The starting design was a 68-residue helical minibinder set against a polyketide cyclase/dehydrase from Actinomycetes. All structures and outcomes described here were computed, not measured in an experiment.

Target sequence: MPRSILLTRSTILTRTPAEVFTPTLVLPLPALFSTWFGPIPPIREVVDQTGDWQHAGQTRTIKLSGGGQMTERLIEVSEPTRFRYQLSDVTGAIAPLAASIDGEWRFEPSNAGTTVTWQWEIHAKNVVSGLILPVFGKLWNGYADRALTRLGSLVT

Starting binder sequence: NNMTEEEYEELVDDLSDLLNTYIEADEEGNPEKTKEEFDKAYELFKERYKDDPEKLELAKKIIKALLQ

Predicted complex (target, then binder):
Amino acid sequence: MPRSILLTRSTILTRTPAEVFTPTLVLPLPALFSTWFGPIPPIREVVDQTGDWQHAGQTRTIKLSGGGQMTERLIEVSEPTRFRYQLSDVTGAIAPLAASIDGEWRFEPSNAGTTVTWQWEIHAKNVVSGLILPVFGKLWNGYADRALTRLGSLVT
Amino acid sequence: NNMTEEEYEELVDDLSDLLNTYIEADEEGNPEKTKEEFDKAYELFKERYKDDPEKLELAKKIIKALLQ
Repeated sequence: MPRSILLTRSTILTRTPAEVFTPTLVLPLPALFSTWFGPIPPIREVVDQTGDWQHAGQTRTIKLSGGGQMTERLIEVSEPTRFRYQLSDVTGAIAPLAASIDGEWRFEPSNAGTTVTWQWEIHAKNVVSGLILPVFGKLWNGYADRALTRLGSLVT
Repeated sequence: NNMTEEEYEELVDDLSDLLNTYIEADEEGNPEKTKEEFDKAYELFKERYKDDPEKLELAKKIIKALLQ
């Protein structure tokens, strides 16, 4: 049976959900994920994108620094509330941890603007050692906080 | 399972703190200082777990896997 871990981080942006949804959805991934965070590589480039990244079913290949890659499929685009995607065919540094990853971005109105939430559910491969996944999750929290801070500077 | 849930959570927290010390030091871009800061934190971690060699061996494996 697959093991999974749910990872969630949020930030508050001073723009409305309608203002930040599409810029977040279509932001060039290397601009957001531009530096190493320990074992977590930046995104070097995105190739083979099928369309404008506005519609469920579209796919692209994410190439990571250090030689890994993965396939991204858009699962749901519900403007201005959320979009969801799946990462699969994972190679490179994180391949031993993850058979697939379900990703989600949520955009909820708040008094100060928008609470932006980024969530990963990692579906681990069956040979992941006992504490590696939860320790990776703690590192991912720091990685995600950095990404959310950078998102704020890029889209506001 | 040889570990209680509380023991798992404590080890996960201690390992994550150690690895985040490495990550924060590494961001300064000085490999010698990064090693110095990590070694200092790792010695404290090893002292904390000195009476628990099974946790220390598990920790060494996790550190190796994540910092390769």

The binder rested its first and third helices on a largely hydrophobic helical stretch of the target. Its Tyr8, Leu11, Leu58 and Ile62 gathered around target Leu131, while its Val12, Leu15, Ile62 and Leu66 met target Val135. Further along the first helix, binder Leu19 touched target Leu139, and binder Ile23 reached a target loop at Phe37 and Gly38. Salt bridges joined binder Asp13 to target Lys138 and binder Glu27 to target Arg146.

Each step edited the incumbent, meaning the best design up to that point.

## Step 1: I23L and E27G

If I23L and E27G were made together, binding was predicted to be far poorer. Binder Leu23 kept target Phe37 but exchanged Gly38 for Leu139, and glycine in the binder's loop gave up the salt bridge to target Arg146. Either change could have done the harm, and neither was kept.

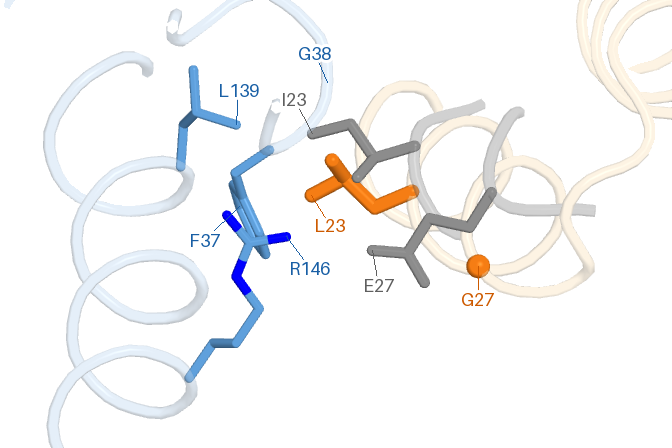
I23L and E27G near target Phe37, Gly38, Leu139 and Arg146, with old side chains gray, new ones orange and target residues blue. Here and below, any dashes link polar atoms that lie close in one sampled model; the description keeps to bonds found in a majority of the models.

## Step 2: L15F and E27Q

With L15F and E27Q, the modelled binder gripped the target far worse. Binder Leu15 had lain against target Val135, and binder Glu27 had paired with target Arg146. The variant could not be placed reliably, so its contacts offered no explanation. The starting design remained the incumbent.

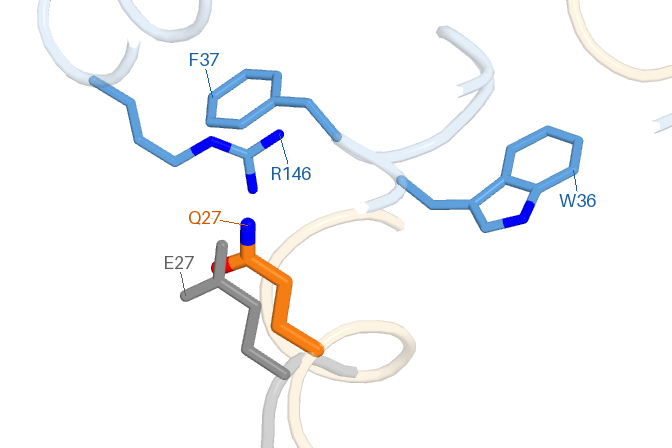
E27Q with target Trp36, Phe37 and Arg146.

## Step 3: L58A

After L58A, predicted affinity held about level. The shortened side chain on the third helix only grazed target Leu131, while binder Tyr8 gained packing and a hydrogen bond to the backbone of target Gly130. The leucine's contact seemed dispensable or compensated for, but the edit brought no advantage and was dropped.

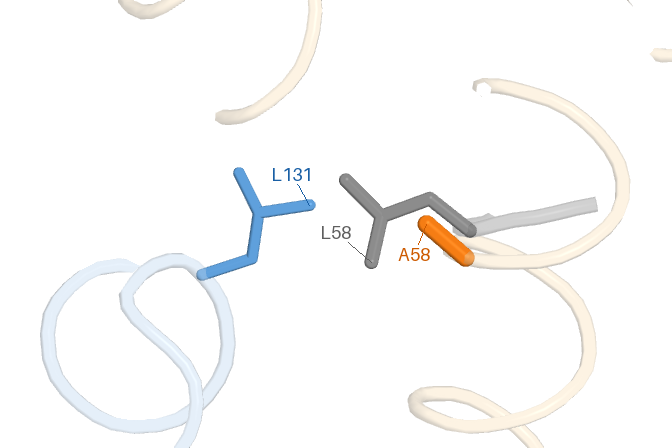
L58A beside target Leu131.

## Step 4: D13Q and K50P

Introduced into the incumbent, D13Q and K50P produced a gain in predicted binding, and both were carried forward. Binder Gln13 replaced the salt bridge to target Lys138 with a hydrogen bond, and binder Tyr8 bonded to the backbone of target Gly130. Binder position 50, in a loop, made no lasting target contact before or after. Proline may have stiffened that loop, but the credit could not be divided between the edits.

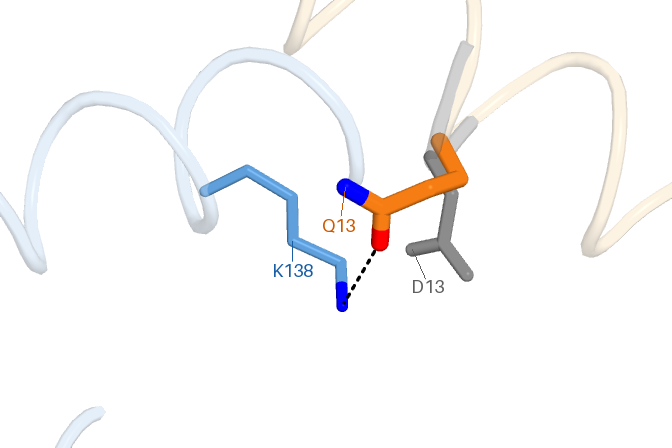
D13Q beside target Lys138.

## Step 5: I23Y and L58W

If I23Y and L58W were made, binding was expected to be much weaker. Bulky aromatic rings replaced the side chains that had met target Phe37 and Gly38 at one end of the site and Leu131 at the other. Crowding was plausible, but no dependable bound arrangement emerged to confirm it. The pair was discarded.

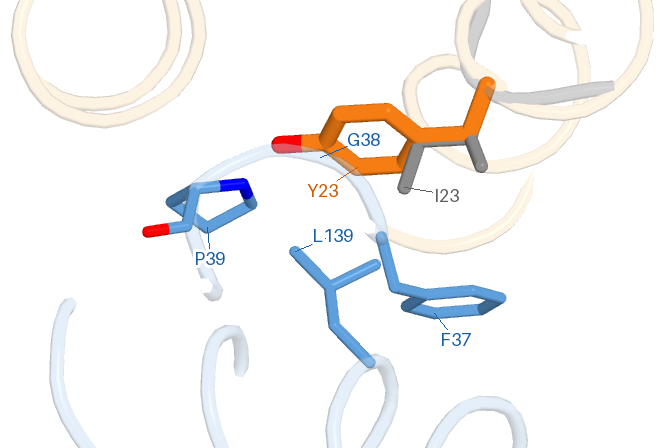
I23Y, laid onto the earlier design's pose, with target Phe37, Gly38, Pro39 and Leu139.

## Step 6: Y8V and L11I

With Y8V and L11I, the binder's predicted grip was far worse, and the incumbent stood. Both original residues had covered target Leu131, and valine lacks the hydroxyl with which tyrosine can bond to the target backbone. Beta-branched residues, which fork close to the main chain, also tend to suit helices less well. These reasons remained conjecture because the variant's placement was uncertain.

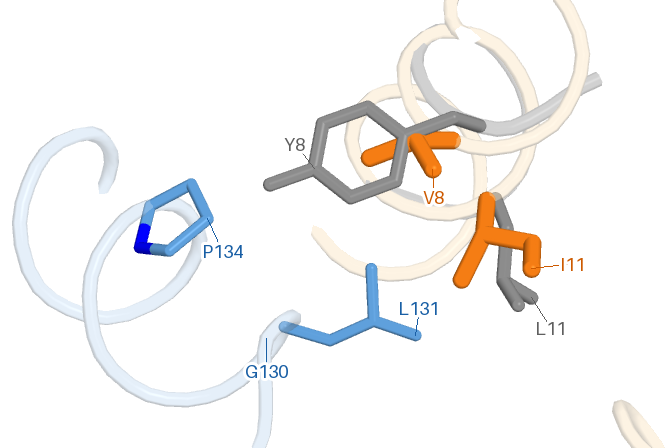
Y8V and L11I, laid onto the earlier design's pose, with target Gly130, Leu131 and Pro134.

## Step 7: I23Y

As a result of I23Y alone, computed affinity fell steeply. The tyrosine left target Phe37 and lay against Gly38, Pro39 and Leu139. Binder Leu19 lost target Leu139, and binder Tyr8 traded its hydrogen bond for contact with target Pro134. Such distant changes suggested that the ring had shifted the whole first helix. The edit was rejected.

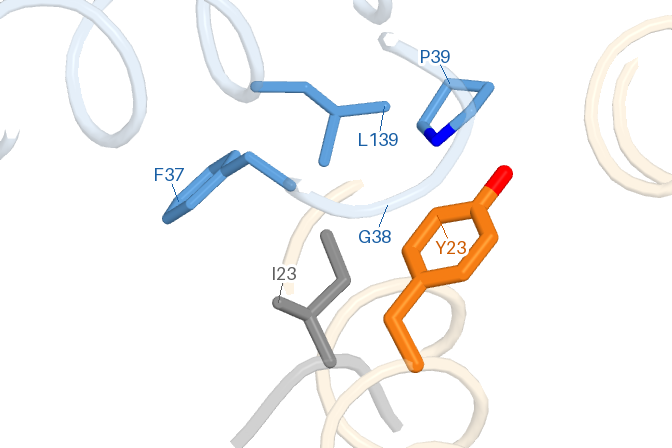
I23Y among target Phe37, Gly38, Pro39 and Leu139.

## Step 8: S16T and E27K

Placed in the incumbent, S16T and E27K caused a large loss in predicted binding and were set aside. Binder Ser16, on the first helix, had touched target Lys138. Threonine added a branch there, while the new lysine might have repelled target Arg146. Without a trustworthy model of the complex, neither idea could be checked.

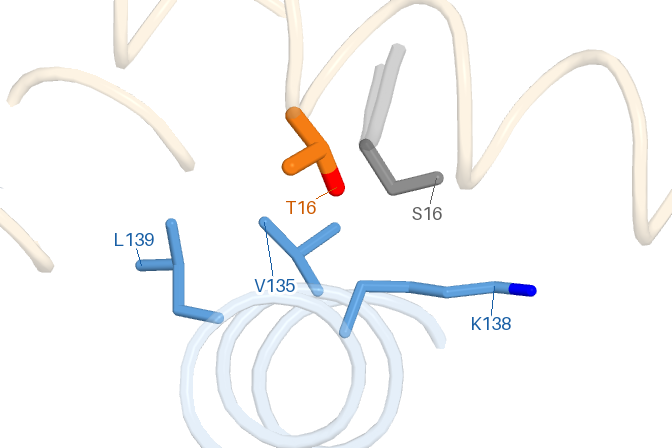
S16T with target Val135, Lys138 and Leu139.

## Step 9: N20L

If N20L was made, binding was predicted to be better. Binder Asn20, on the first helix, had only brushed target Phe37 and Leu139, whereas leucine settled against both. Matching a nonpolar side chain to this hydrophobic patch probably accounted for the gain. The variant became the incumbent.

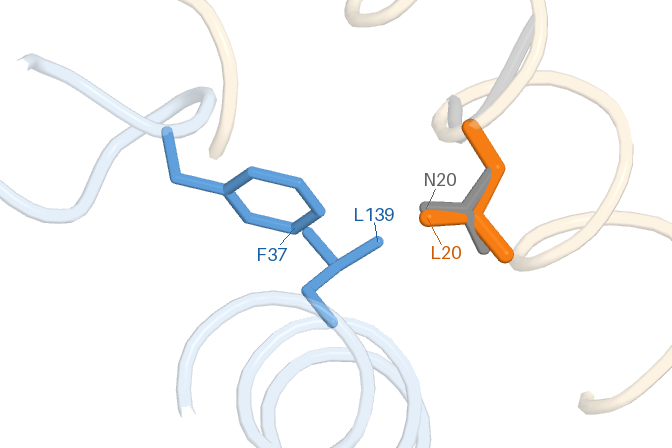
N20L beside target Phe37 and Leu139.

## Step 10: I23Y

With I23Y added alongside its new Leu20, the modelled binder held the target far less well. Tyrosine again abandoned target Phe37 for Pro39. The salt bridge to target Arg146 disappeared, as did the contacts of binder Leu19 with target Leu139 and binder Leu66 with target Phe136. Better packing nearby had not rescued the ring, so isoleucine stayed.

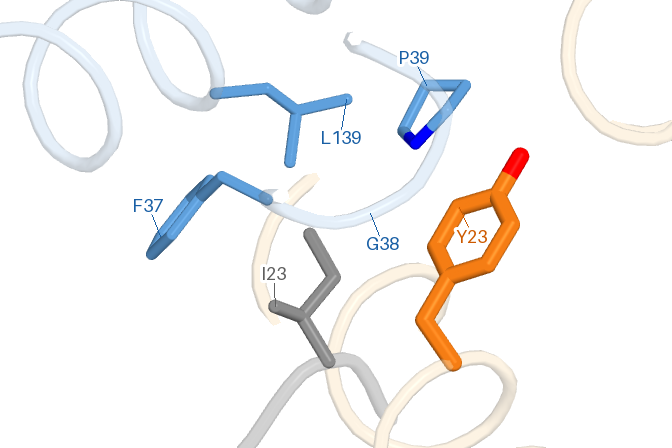
I23Y with target Phe37, Gly38, Pro39 and Leu139.

## Step 11: I23M

As a result of I23M, predicted affinity decreased sharply, and the edit was dropped. Methionine reached target Phe37, Gly38 and Leu139 just as isoleucine had, so the contacts did not explain the loss. Its more flexible chain may have been costlier to hold in place.

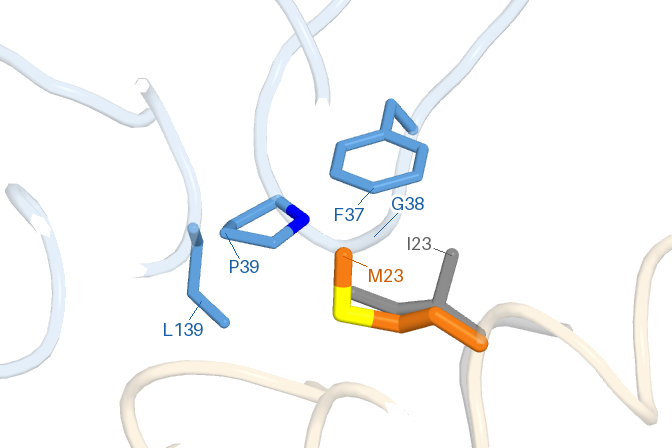
I23M among target Phe37, Gly38, Pro39 and Leu139.

## Step 12: V12Y

Introduced into the incumbent, V12Y produced a heavy loss in computed binding. Binder Val12 had nestled among target Pro134, Val135 and Lys138. Tyrosine let go of that lysine and hydrogen-bonded to the backbone of target Leu131, but binder Tyr8, Leu11 and Ile62 all lost their packing against that leucine. Even a new salt bridge from binder Glu9 to target Lys138 apparently could not compensate. Valine was retained.

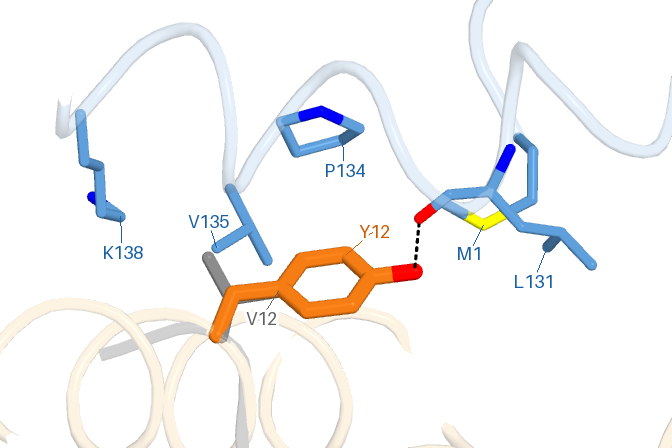
V12Y with target Leu131, Pro134, Val135 and Lys138.

## Step 13: I23W

If I23W was made, binding was expected to be far poorer. Like tyrosine at this position, tryptophan met target Pro39 instead of Phe37. Binder Tyr8 and Leu66 gained contacts, but binder Leu11 and Leu58 parted from target Leu131, and binder Leu19 from target Leu139. A large ring again seemed to unseat the binder, and the incumbent stood.

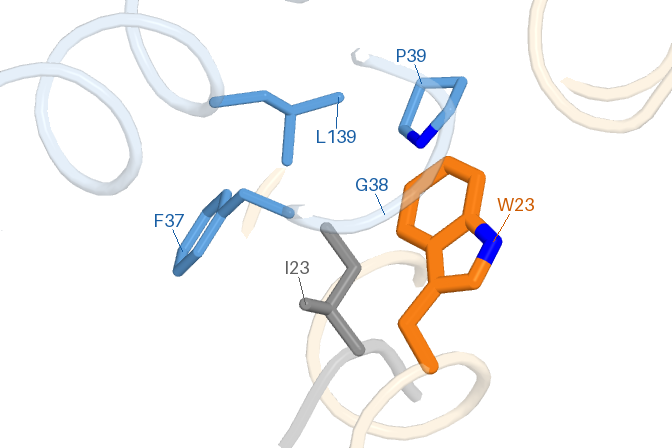
I23W among target Phe37, Gly38, Pro39 and Leu139.

## Step 14: I23T

With I23T, the predicted grip weakened greatly. Threonine kept target Phe37 and Gly38 but lost Leu139, while binder Leu67 picked up target Pro39. Threonine is beta-branched like isoleucine, yet smaller and polar, so branching alone appeared insufficient. The edit was not kept.

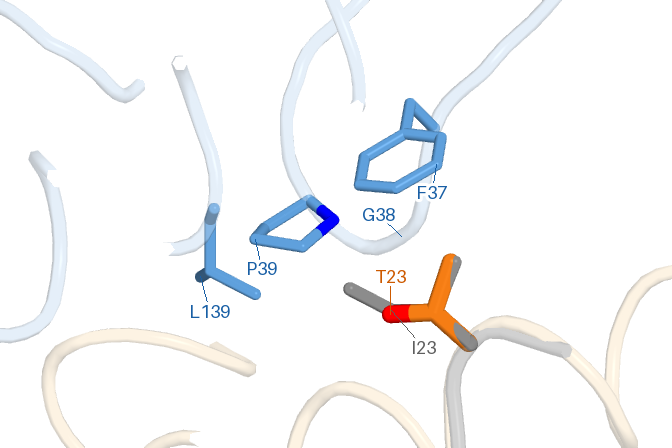
I23T with target Phe37, Gly38, Pro39 and Leu139.

## Step 15: I23L

As a result of I23L alone, modelled affinity dropped far below the incumbent's. Leucine also touched target Phe37 and Gly38 while missing Leu139. Because leucine matches isoleucine in size and is similarly hydrophobic, the loss pointed to a need for a particular shape. Binder Ile23 remained.

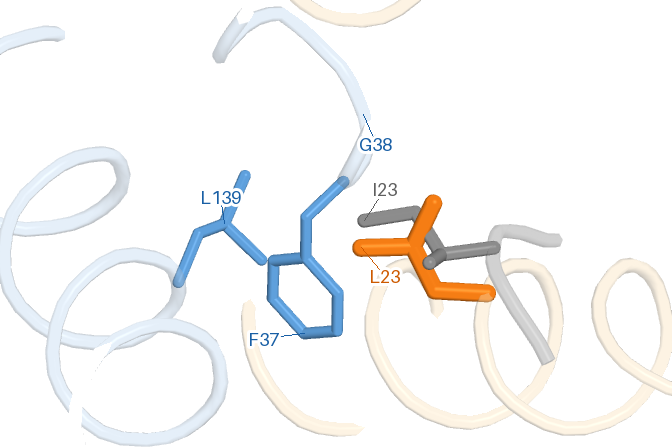
I23L beside target Phe37, Gly38 and Leu139.

## Step 16: E27P

Brought into the incumbent, E27P produced a gain in predicted binding and was adopted. Proline surrendered the salt bridge and only skimmed target Thr35, Trp36 and Arg146. Binder Pro31 now met target Trp36, and binder Tyr8 gained target Pro134 and a hydrogen bond to the backbone of target Leu131. Binder Leu11, Leu15 and Leu19 lost their packing on the target. Proline's restricted backbone may have reshaped the loop and reseated the binder favorably enough to outweigh those losses.

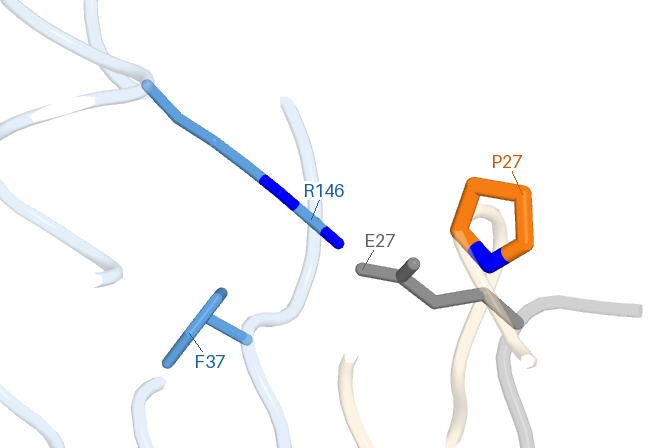
E27P with target Phe37 and Arg146.

## Step 17: E28M and L66F

If E28M and L66F were made, binding was predicted to be poorer. On the binder's third helix, Phe66 spread beyond target Phe136 to Pro39, Ile132, Val135 and Leu139, while Met28 in the binder's loop lost a faint contact with target Trp36. Binder Leu11, Leu15 and Leu19 regained their packing, but binder Pro31 left target Trp36, and binder Tyr8 and Thr34 lost hydrogen bonds to the target backbone. Those losses may have outweighed the added packing, though neither edit could be blamed alone. Both were dropped.

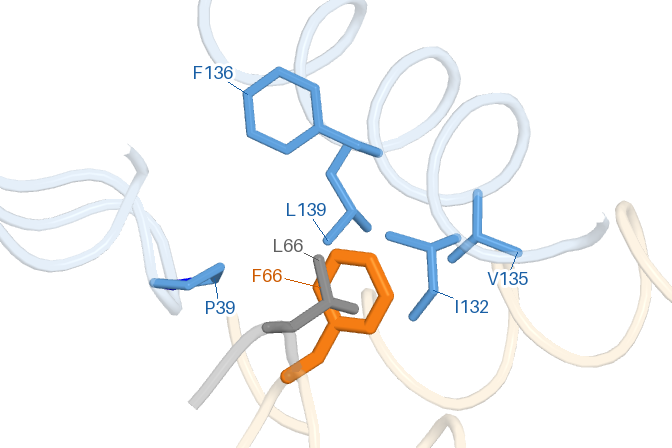
L66F among target Pro39, Ile132, Val135, Phe136 and Leu139.

## Step 18: E28N

With E28N, the modelled binder gripped the target about as well as before. Glutamate had lightly touched target Trp36, and asparagine was similarly marginal against target Thr35 and Trp36. The negative charge at this loop position seemed to matter little, and the incumbent was unchanged.

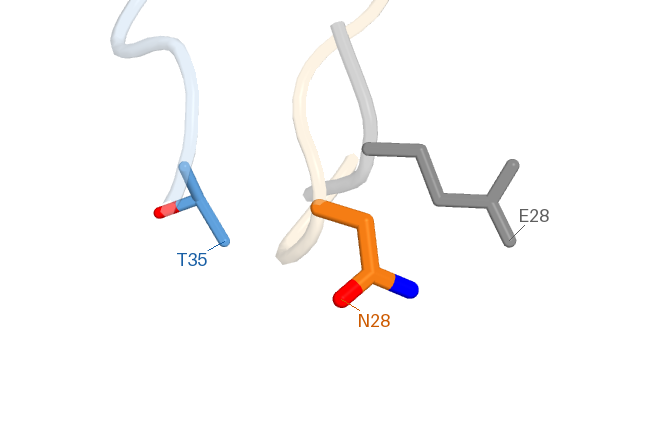
E28N beside target Thr35.

## Step 19: P31K

Following P31K, predicted affinity held roughly steady. Lysine on the second helix lay against target Trp36 as proline had, and the backbone of binder Glu28 gained a hydrogen bond to that tryptophan's backbone. The contact evidently did not require proline, but lysine offered no clear benefit and was not adopted.

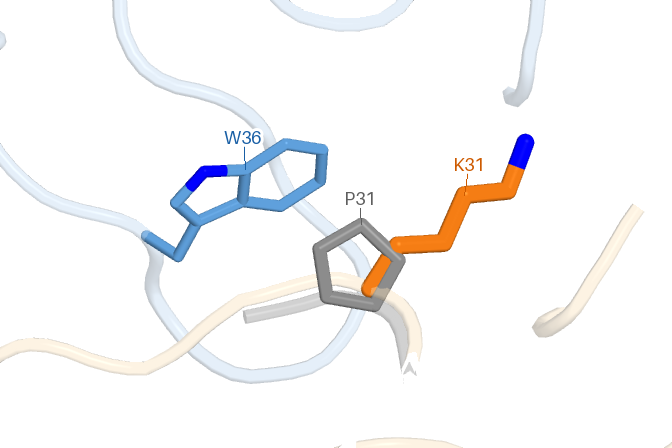
P31K beside target Trp36.

## The final design

The best design carried D13Q, N20L, E27P and K50P. It was predicted to bind far better than the starting design, and its interface was modelled with confidence.

Final binder sequence: NNMTEEEYEELVQDLSDLLLTYIEADPEGNPEKTKEEFDKAYELFKERYPDDPEKLELAKKIIKALLQ

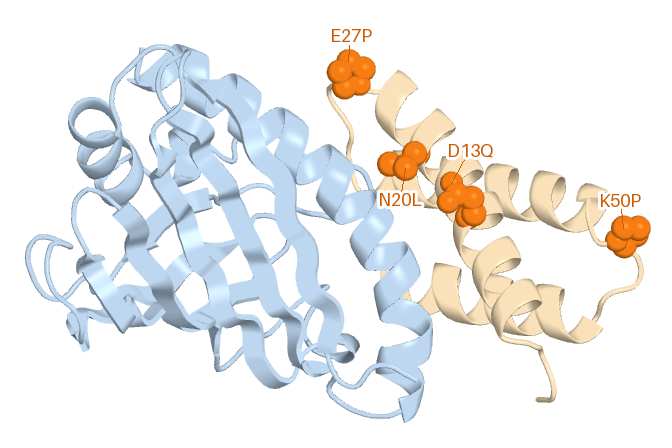
The whole final complex, with the target pale blue, the binder pale orange and the side chains that differ from the start as orange spheres.

## What this target wants

The predictions favored a closely fitted hydrophobic face spanning the target's helical stretch and its neighboring loop. Binder Leu20 and Ile23 covered target Phe37 and Leu139. Position 20 did better with leucine than with polar asparagine, and position 23 preferred isoleucine to every replacement tried. Compact binder Val12 fitted against target Pro134, Val135 and Lys138, while binder Tyr8 supplied aromatic packing and a hydrogen bond to the backbone of target Leu131.

Aliphatic residues on the binder's third helix, Leu58, Ile62, Ala65 and Leu66, covered target Leu131, Ile132, Val135 and Phe136, although position 58 tolerated alanine. On the second helix, binder Pro31, Thr34 and Phe38 met target Trp36, Gly38 and Pro39, with the threonine bonding to the loop's backbone. Neither original salt bridge appeared essential: the predictions favored proline at binder position 27, and glutamine at 13 together with proline at 50.

They disfavored large aromatic rings at binder positions 12 and 23, and even conservative substitutions at 23. The losses involving binder positions 8, 11, 15, 16 and 66 came only from paired edits, making them less certain warnings. Above all, the predictions argued against gaining new contacts through bulk that disturbed the fit elsewhere.